# Side-chain replacements in a minibinder against a TF-B3 domain-containing protein

Target, a TF-B3 domain-containing protein from Brassicaceae: MARTELCRDKPFDPSHPLNIRVKLKASDTGLSNTLTMPKELVEKNLFPWFSKHRCVKLSQHDSVQLVDLFEYDSKITTTLTMKKEKDGNFKFYGWNNILDQRKFKTGDIIGFWWDKFYDRLNFELLSSA

Starting design, a 63-residue helical minibinder: MSTFDRYLELLKKKASPEELRAALRRLMKSGDHDGARDYFKERYGLSAIEASWLMYYWEEEQA

The site on the target comprises a loop running from Arg8 to Asn19, the helical residue Trp49, a patch around Tyr72, and a strand and loop spanning Trp113 to Arg120. The binder meets it mainly through helices 3 and 4, with helix 1 beside target Pro14. All structures and binding effects here are computed, and would need testing by experiment.

Each round makes replacements in the binder and is compared with the working design, the best one so far.

## Round 1: tyrosine 56 to tryptophan, glutamate 60 to arginine

Together these replacements are predicted to be deleterious, and neither is kept. Binder Tyr56 lies against target Trp49, Lys116 and Phe117 and hydrogen-bonds to the Trp114 backbone, while binder Glu60 only grazes target Arg8 and Lys116. The variant yields no reliable model of the complex, so crowding by tryptophan or repulsion of arginine can only be conjectured.

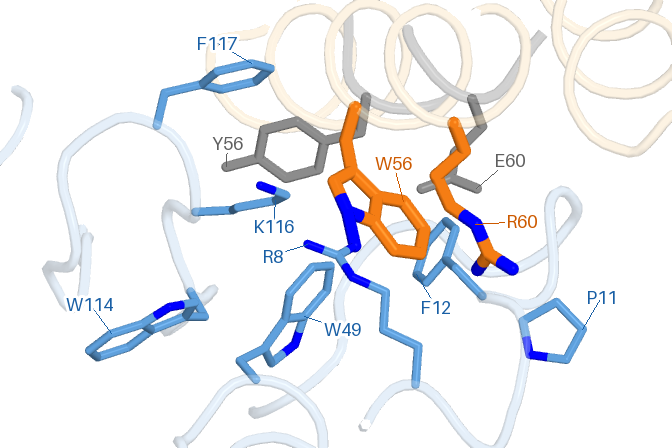
Tryptophan 56 and arginine 60 near target Arg8, Trp49, Lys116 and Phe117, with old side chains gray, new ones orange and target residues blue. In every panel, a dashed line is a polar contact in that particular model; only those that persist from model to model count as bonds in the text.

## Round 2: tryptophan 53 to methionine, tyrosine 56 to glutamine

Predicted affinity increases, and the pair enters the working design. On helix 4, Met53 retains tryptophan's contacts with target Leu18 and Trp49 but gives up Phe12 and Pro17. Gln56 preserves tyrosine's interactions, adding contact with target Asp115 and a hydrogen bond to the Lys116 backbone. A slender amide may suit this stretch of backbone, although neither replacement can be credited separately.

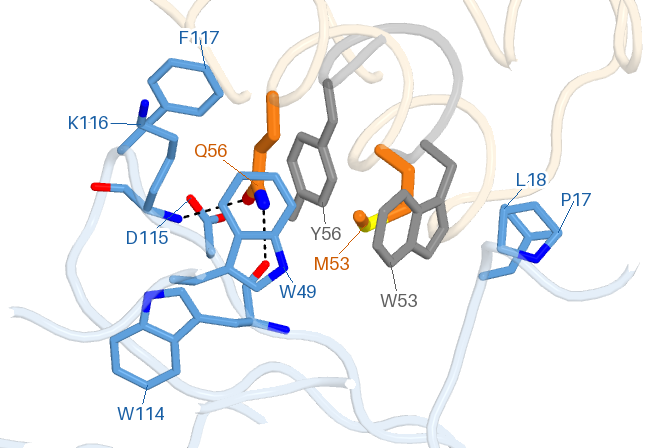
Methionine 53 and glutamine 56 with target Leu18, Trp49, Trp114 and Lys116.

## Round 3: isoleucine 49 to lysine

The predicted effect is strongly negative, so isoleucine stays. It rests on target Leu18, Asn19 and Trp113, whereas the lysine variant cannot be placed on the target with confidence. Burying a charge on this largely nonpolar patch is probably costly.

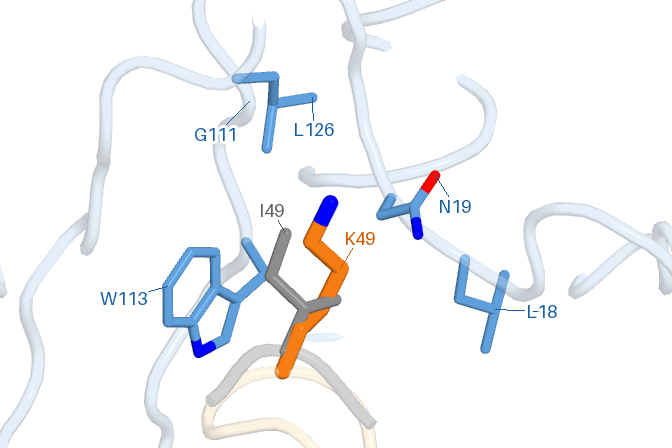
Lysine 49 beside target Leu18, Asn19 and Trp113.

## Round 4: lysine 41 to glutamine, glutamate 50 to aspartate

This variant underperforms in silico and is set aside. On helix 3, Gln41 packs against and hydrogen-bonds to target Tyr72, which lysine scarcely reaches. Asp50 loses glutamate's marginal contact with target Leu18, and binder Met53 shifts from target Trp49 to Trp113. These mixed changes do not clearly explain the decline.

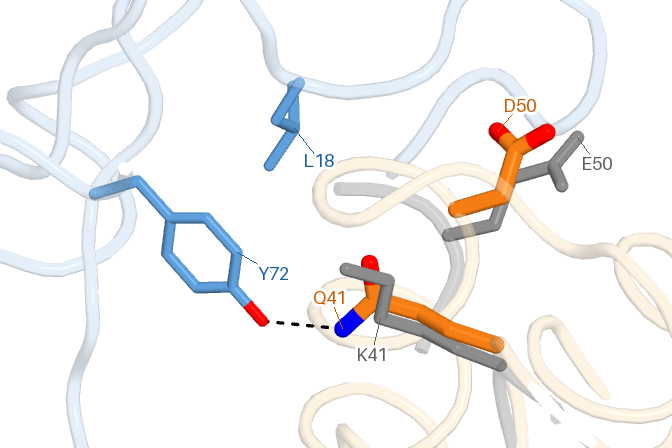
Glutamine 41 and aspartate 50 with target Tyr72 and Leu18.

## Round 5: leucine 10 to aspartate, arginine 37 to tyrosine

The pair is predicted to be harmful and is dropped. Asp10 abandons leucine's packing against target Pro14 and Pro17. Tyr37 trades arginine's salt bridge to target Asp115 for a hydrogen bond and loses contact with target Tyr72. Either loss could be responsible.

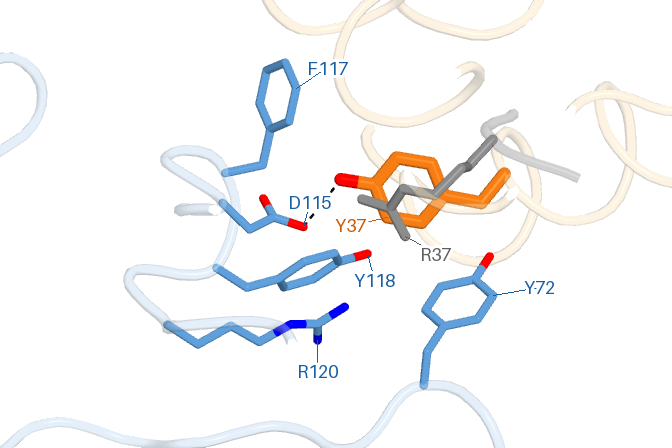
Tyrosine 37 among target Tyr72, Asp115 and Arg120.

## Round 6: tyrosine 7 to phenylalanine

The replacement is predicted to be neutral, and tyrosine remains. The ring on helix 1 moves from target Leu18 to Pro17, exchanging one nonpolar neighbor for another. The hydroxyl appears to contribute little.

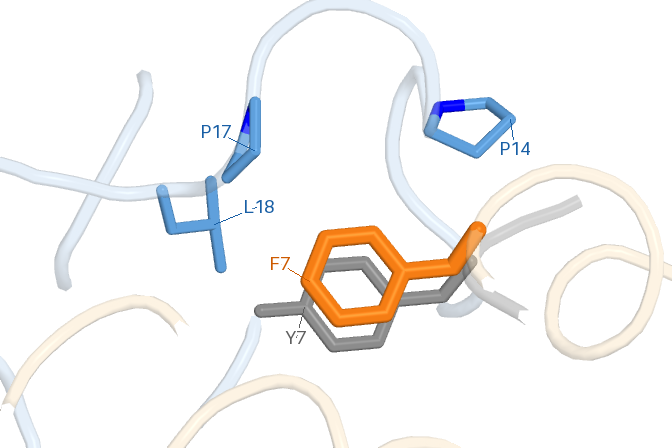
Phenylalanine 7 near target Pro14, Pro17 and Leu18.

## Round 7: isoleucine 49 to phenylalanine

Predicted affinity increases sharply, and Phe49 joins the working design. The ring keeps isoleucine's contacts with target Leu18, Asn19 and Trp113 and extends to Pro17, plausibly covering the nonpolar patch more fully. Elsewhere, binder Arg6 gains contact with target Pro14, and binder Glu60 forms a salt bridge with target Arg8.

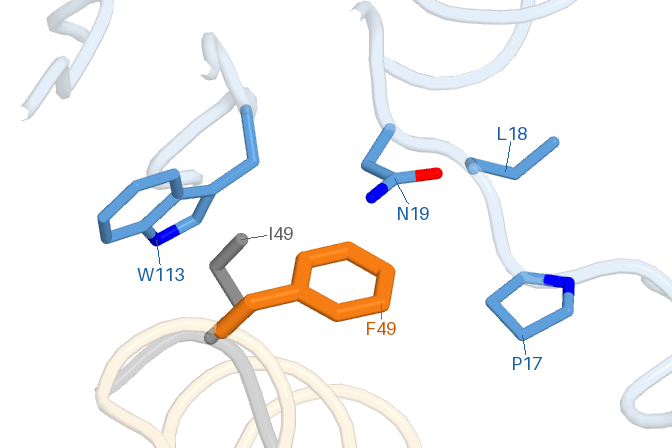
Phenylalanine 49 with target Pro17, Leu18, Asn19 and Trp113.

## Round 8: methionine 53 to arginine

Arginine underperforms by a wide margin in silico and is not adopted. Methionine sits loosely near target Trp49, Trp113 and Trp114. Arginine packs against target Trp49 and hydrogen-bonds to the Leu18 and Trp114 backbones, but binder Gln56 loses its bond to the target Lys116 backbone. The new bonds may not repay the cost of enclosing a charge.

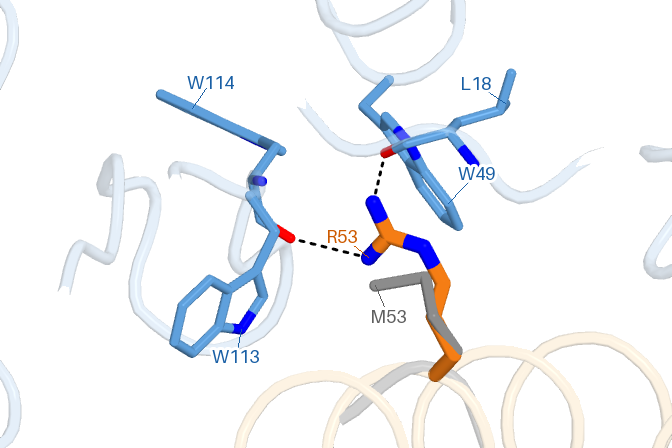
Arginine 53 among target Leu18, Trp49, Trp113 and Trp114.

## Round 9: phenylalanine 49 to serine

Serine is predicted to be highly deleterious, so phenylalanine is retained. The small side chain hydrogen-bonds to target Asn19 and still touches Trp113, but no longer covers Pro17 or Leu18. Taken with the lysine and isoleucine results, this suggests that the position rewards hydrophobic bulk.

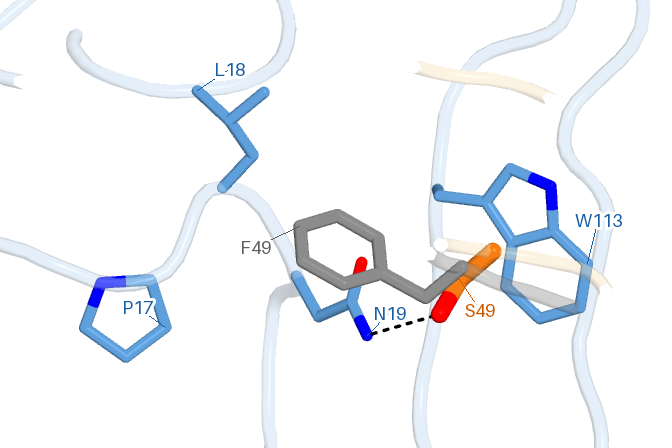
Serine 49 facing target Pro17, Leu18, Asn19 and Trp113.

## Round 10: aspartate 32 to glutamine

Predicted affinity decreases, and aspartate stays. This loop residue just brushes target Tyr118, and glutamine makes no lasting contact. The neighboring binder His33 loses its backbone hydrogen bond to target Tyr118, hinting that aspartate helps position the start of helix 3.

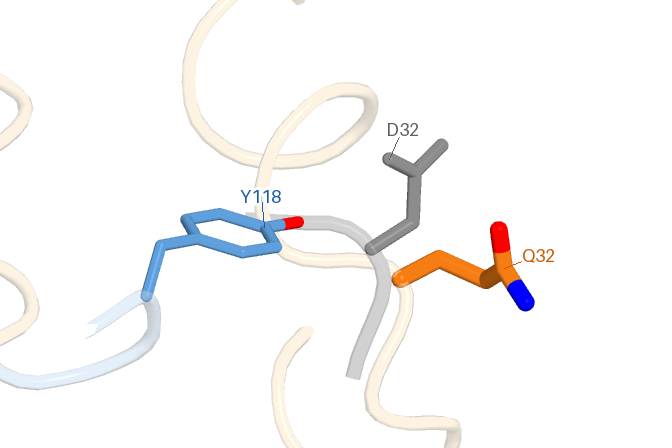
Glutamine 32 near target Tyr118.

## Round 11: glutamate 60 to isoleucine

This replacement is predicted to be harmless but brings no gain, and the working design is unchanged. Isoleucine forfeits salt bridges to target Arg8 and Lys116, keeps contact with Trp49 and adds Phe12. Nonpolar packing seems to offset the lost charge pairing.

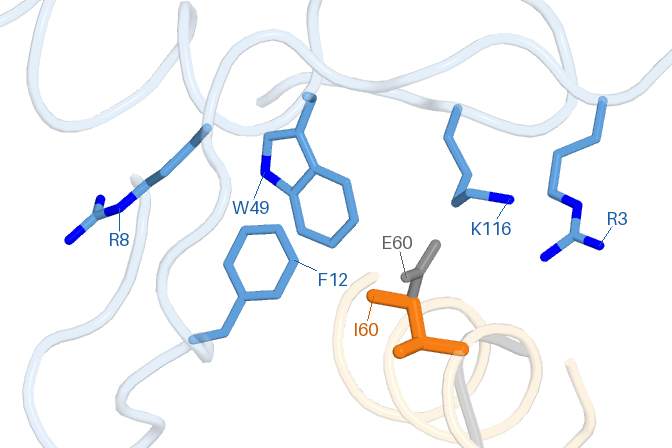
Isoleucine 60 with target Arg8, Phe12, Trp49 and Lys116.

## Round 12: glutamine 56 to asparagine

The predicted effect is large and negative, leaving glutamine in place. Asparagine, shorter by a methylene, still touches target Trp49 and Lys116 but loses Phe117, and it bonds to the backbone of Trp114 instead of Lys116. The amide's reach appears to matter.

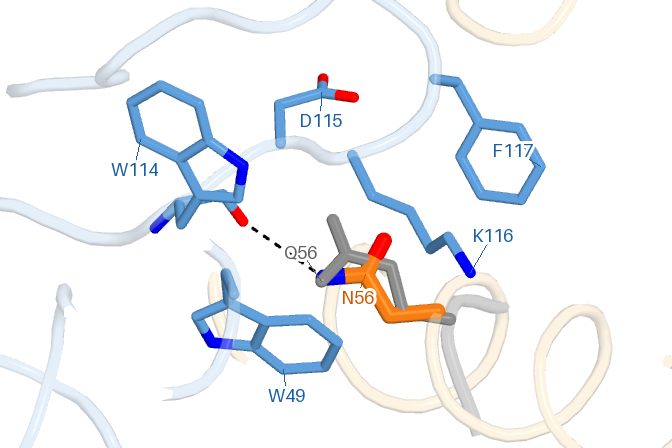
Asparagine 56 beside target Trp49, Trp114, Lys116 and Phe117.

## Round 13: arginine 37 to lysine

Lysine underperforms arginine in silico and is not carried forward. Both form a salt bridge with target Asp115 and lie near the like-charged Arg120, but only arginine packs against target Tyr72. Tyrosine at this position also lacks that contact, suggesting that the flat guanidinium group offers more than charge.

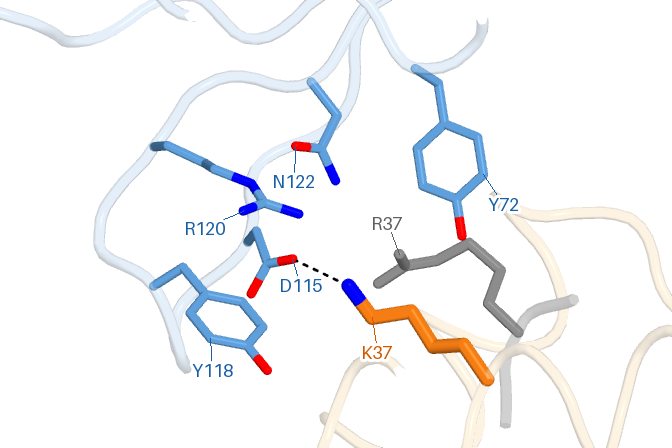
Lysine 37 with target Tyr72, Asp115 and Arg120.

## Round 14: serine 52 to isoleucine, glutamate 60 to arginine

Predicted affinity decreases steeply, and both replacements are discarded. Ile52 loses serine's hydrogen bond to target Trp113 and brings a nonpolar group against target Asp115. Arg60 keeps contact with target Trp49 but cannot pair with Arg8 or Lys116. Binder His33 also disengages from target Tyr118. The share due to each replacement is unresolved.

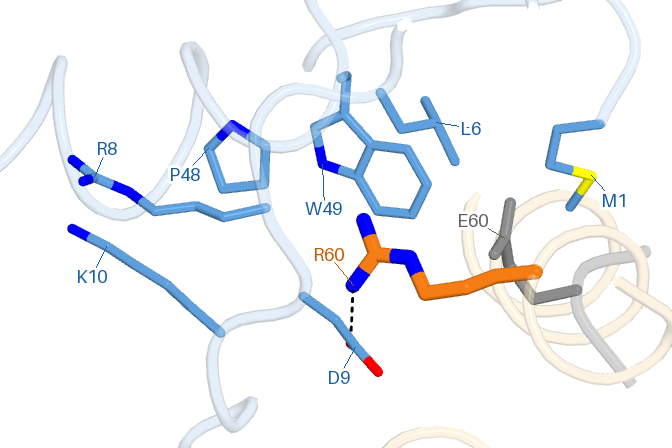
Arginine 60 near target Arg8, Lys10 and Trp49.

## Round 15: leucine 10 to phenylalanine

The predicted effect is negligible, and leucine is kept. Phenylalanine lies against target Phe12 and Pro17 in place of Pro14. This loop apparently accommodates either hydrophobic side chain.

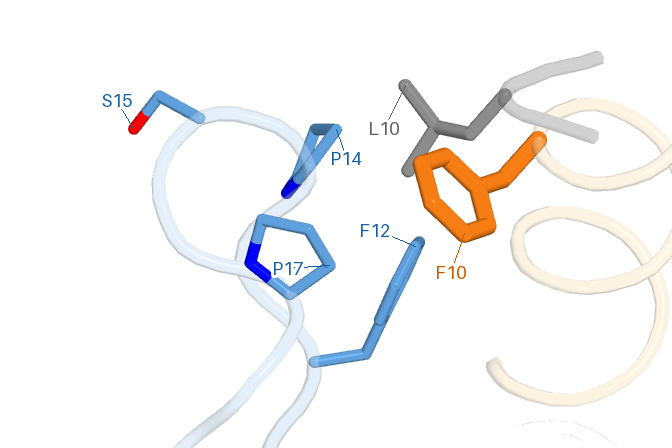
Phenylalanine 10 along target Phe12, Pro14 and Pro17.

## Round 16: histidine 33 to tyrosine

Tyrosine is predicted to be beneficial and enters the working design. Like histidine, it packs against target Phe117 and Tyr118, with a backbone hydrogen bond to Tyr118. Since the partners are unchanged, better coverage by the larger ring is only an inference. Binder Tyr57 and Glu60 also gain contacts with target Pro14 and Phe12, respectively.

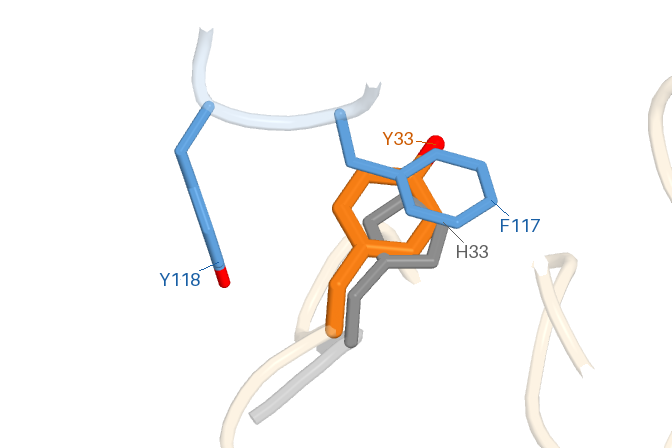
Tyrosine 33 against target Phe117 and Tyr118.

## The final design

The best design carries Tyr33, Phe49, Met53 and Gln56. It far outperforms the starting design in silico, and its interface is predicted with confidence.

Final sequence: MSTFDRYLELLKKKASPEELRAALRRLMKSGDYDGARDYFKERYGLSAFEASMLMQYWEEEQA

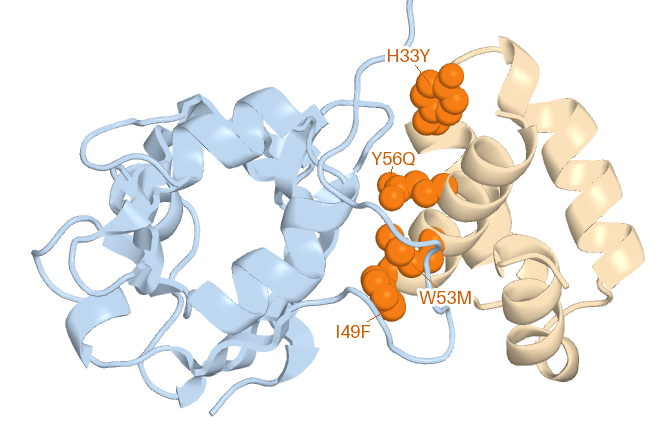
The final complex, with the target pale blue, the binder pale orange and side chains that differ from the start as orange spheres.

## What the target wants from a binder

The predictions favor an interface carried by helices 3 and 4. Binder position 49 does best with phenylalanine over target Pro17, Leu18 and Trp113, and position 33 with tyrosine against target Phe117 and Tyr118. Position 56 suits glutamine, which reaches the target backbone at Trp114 and Lys116, alongside an uncharged methionine at 53. Arginine at 37 engages both target Asp115 and Tyr72. Aspartate 32 is worth keeping, as is serine 52, though the latter is never varied alone. Binder positions 7, 10 and 60 tolerate the nonpolar alternatives tried.

The predictions disfavor lysine or serine at binder position 49, arginine at 53, asparagine at 56 and lysine at 37. Arginine at 60 is also suspect, although it appears only in paired replacements. A new hydrogen bond is no guarantee of higher predicted affinity, particularly where it costs nonpolar packing or encloses a charge.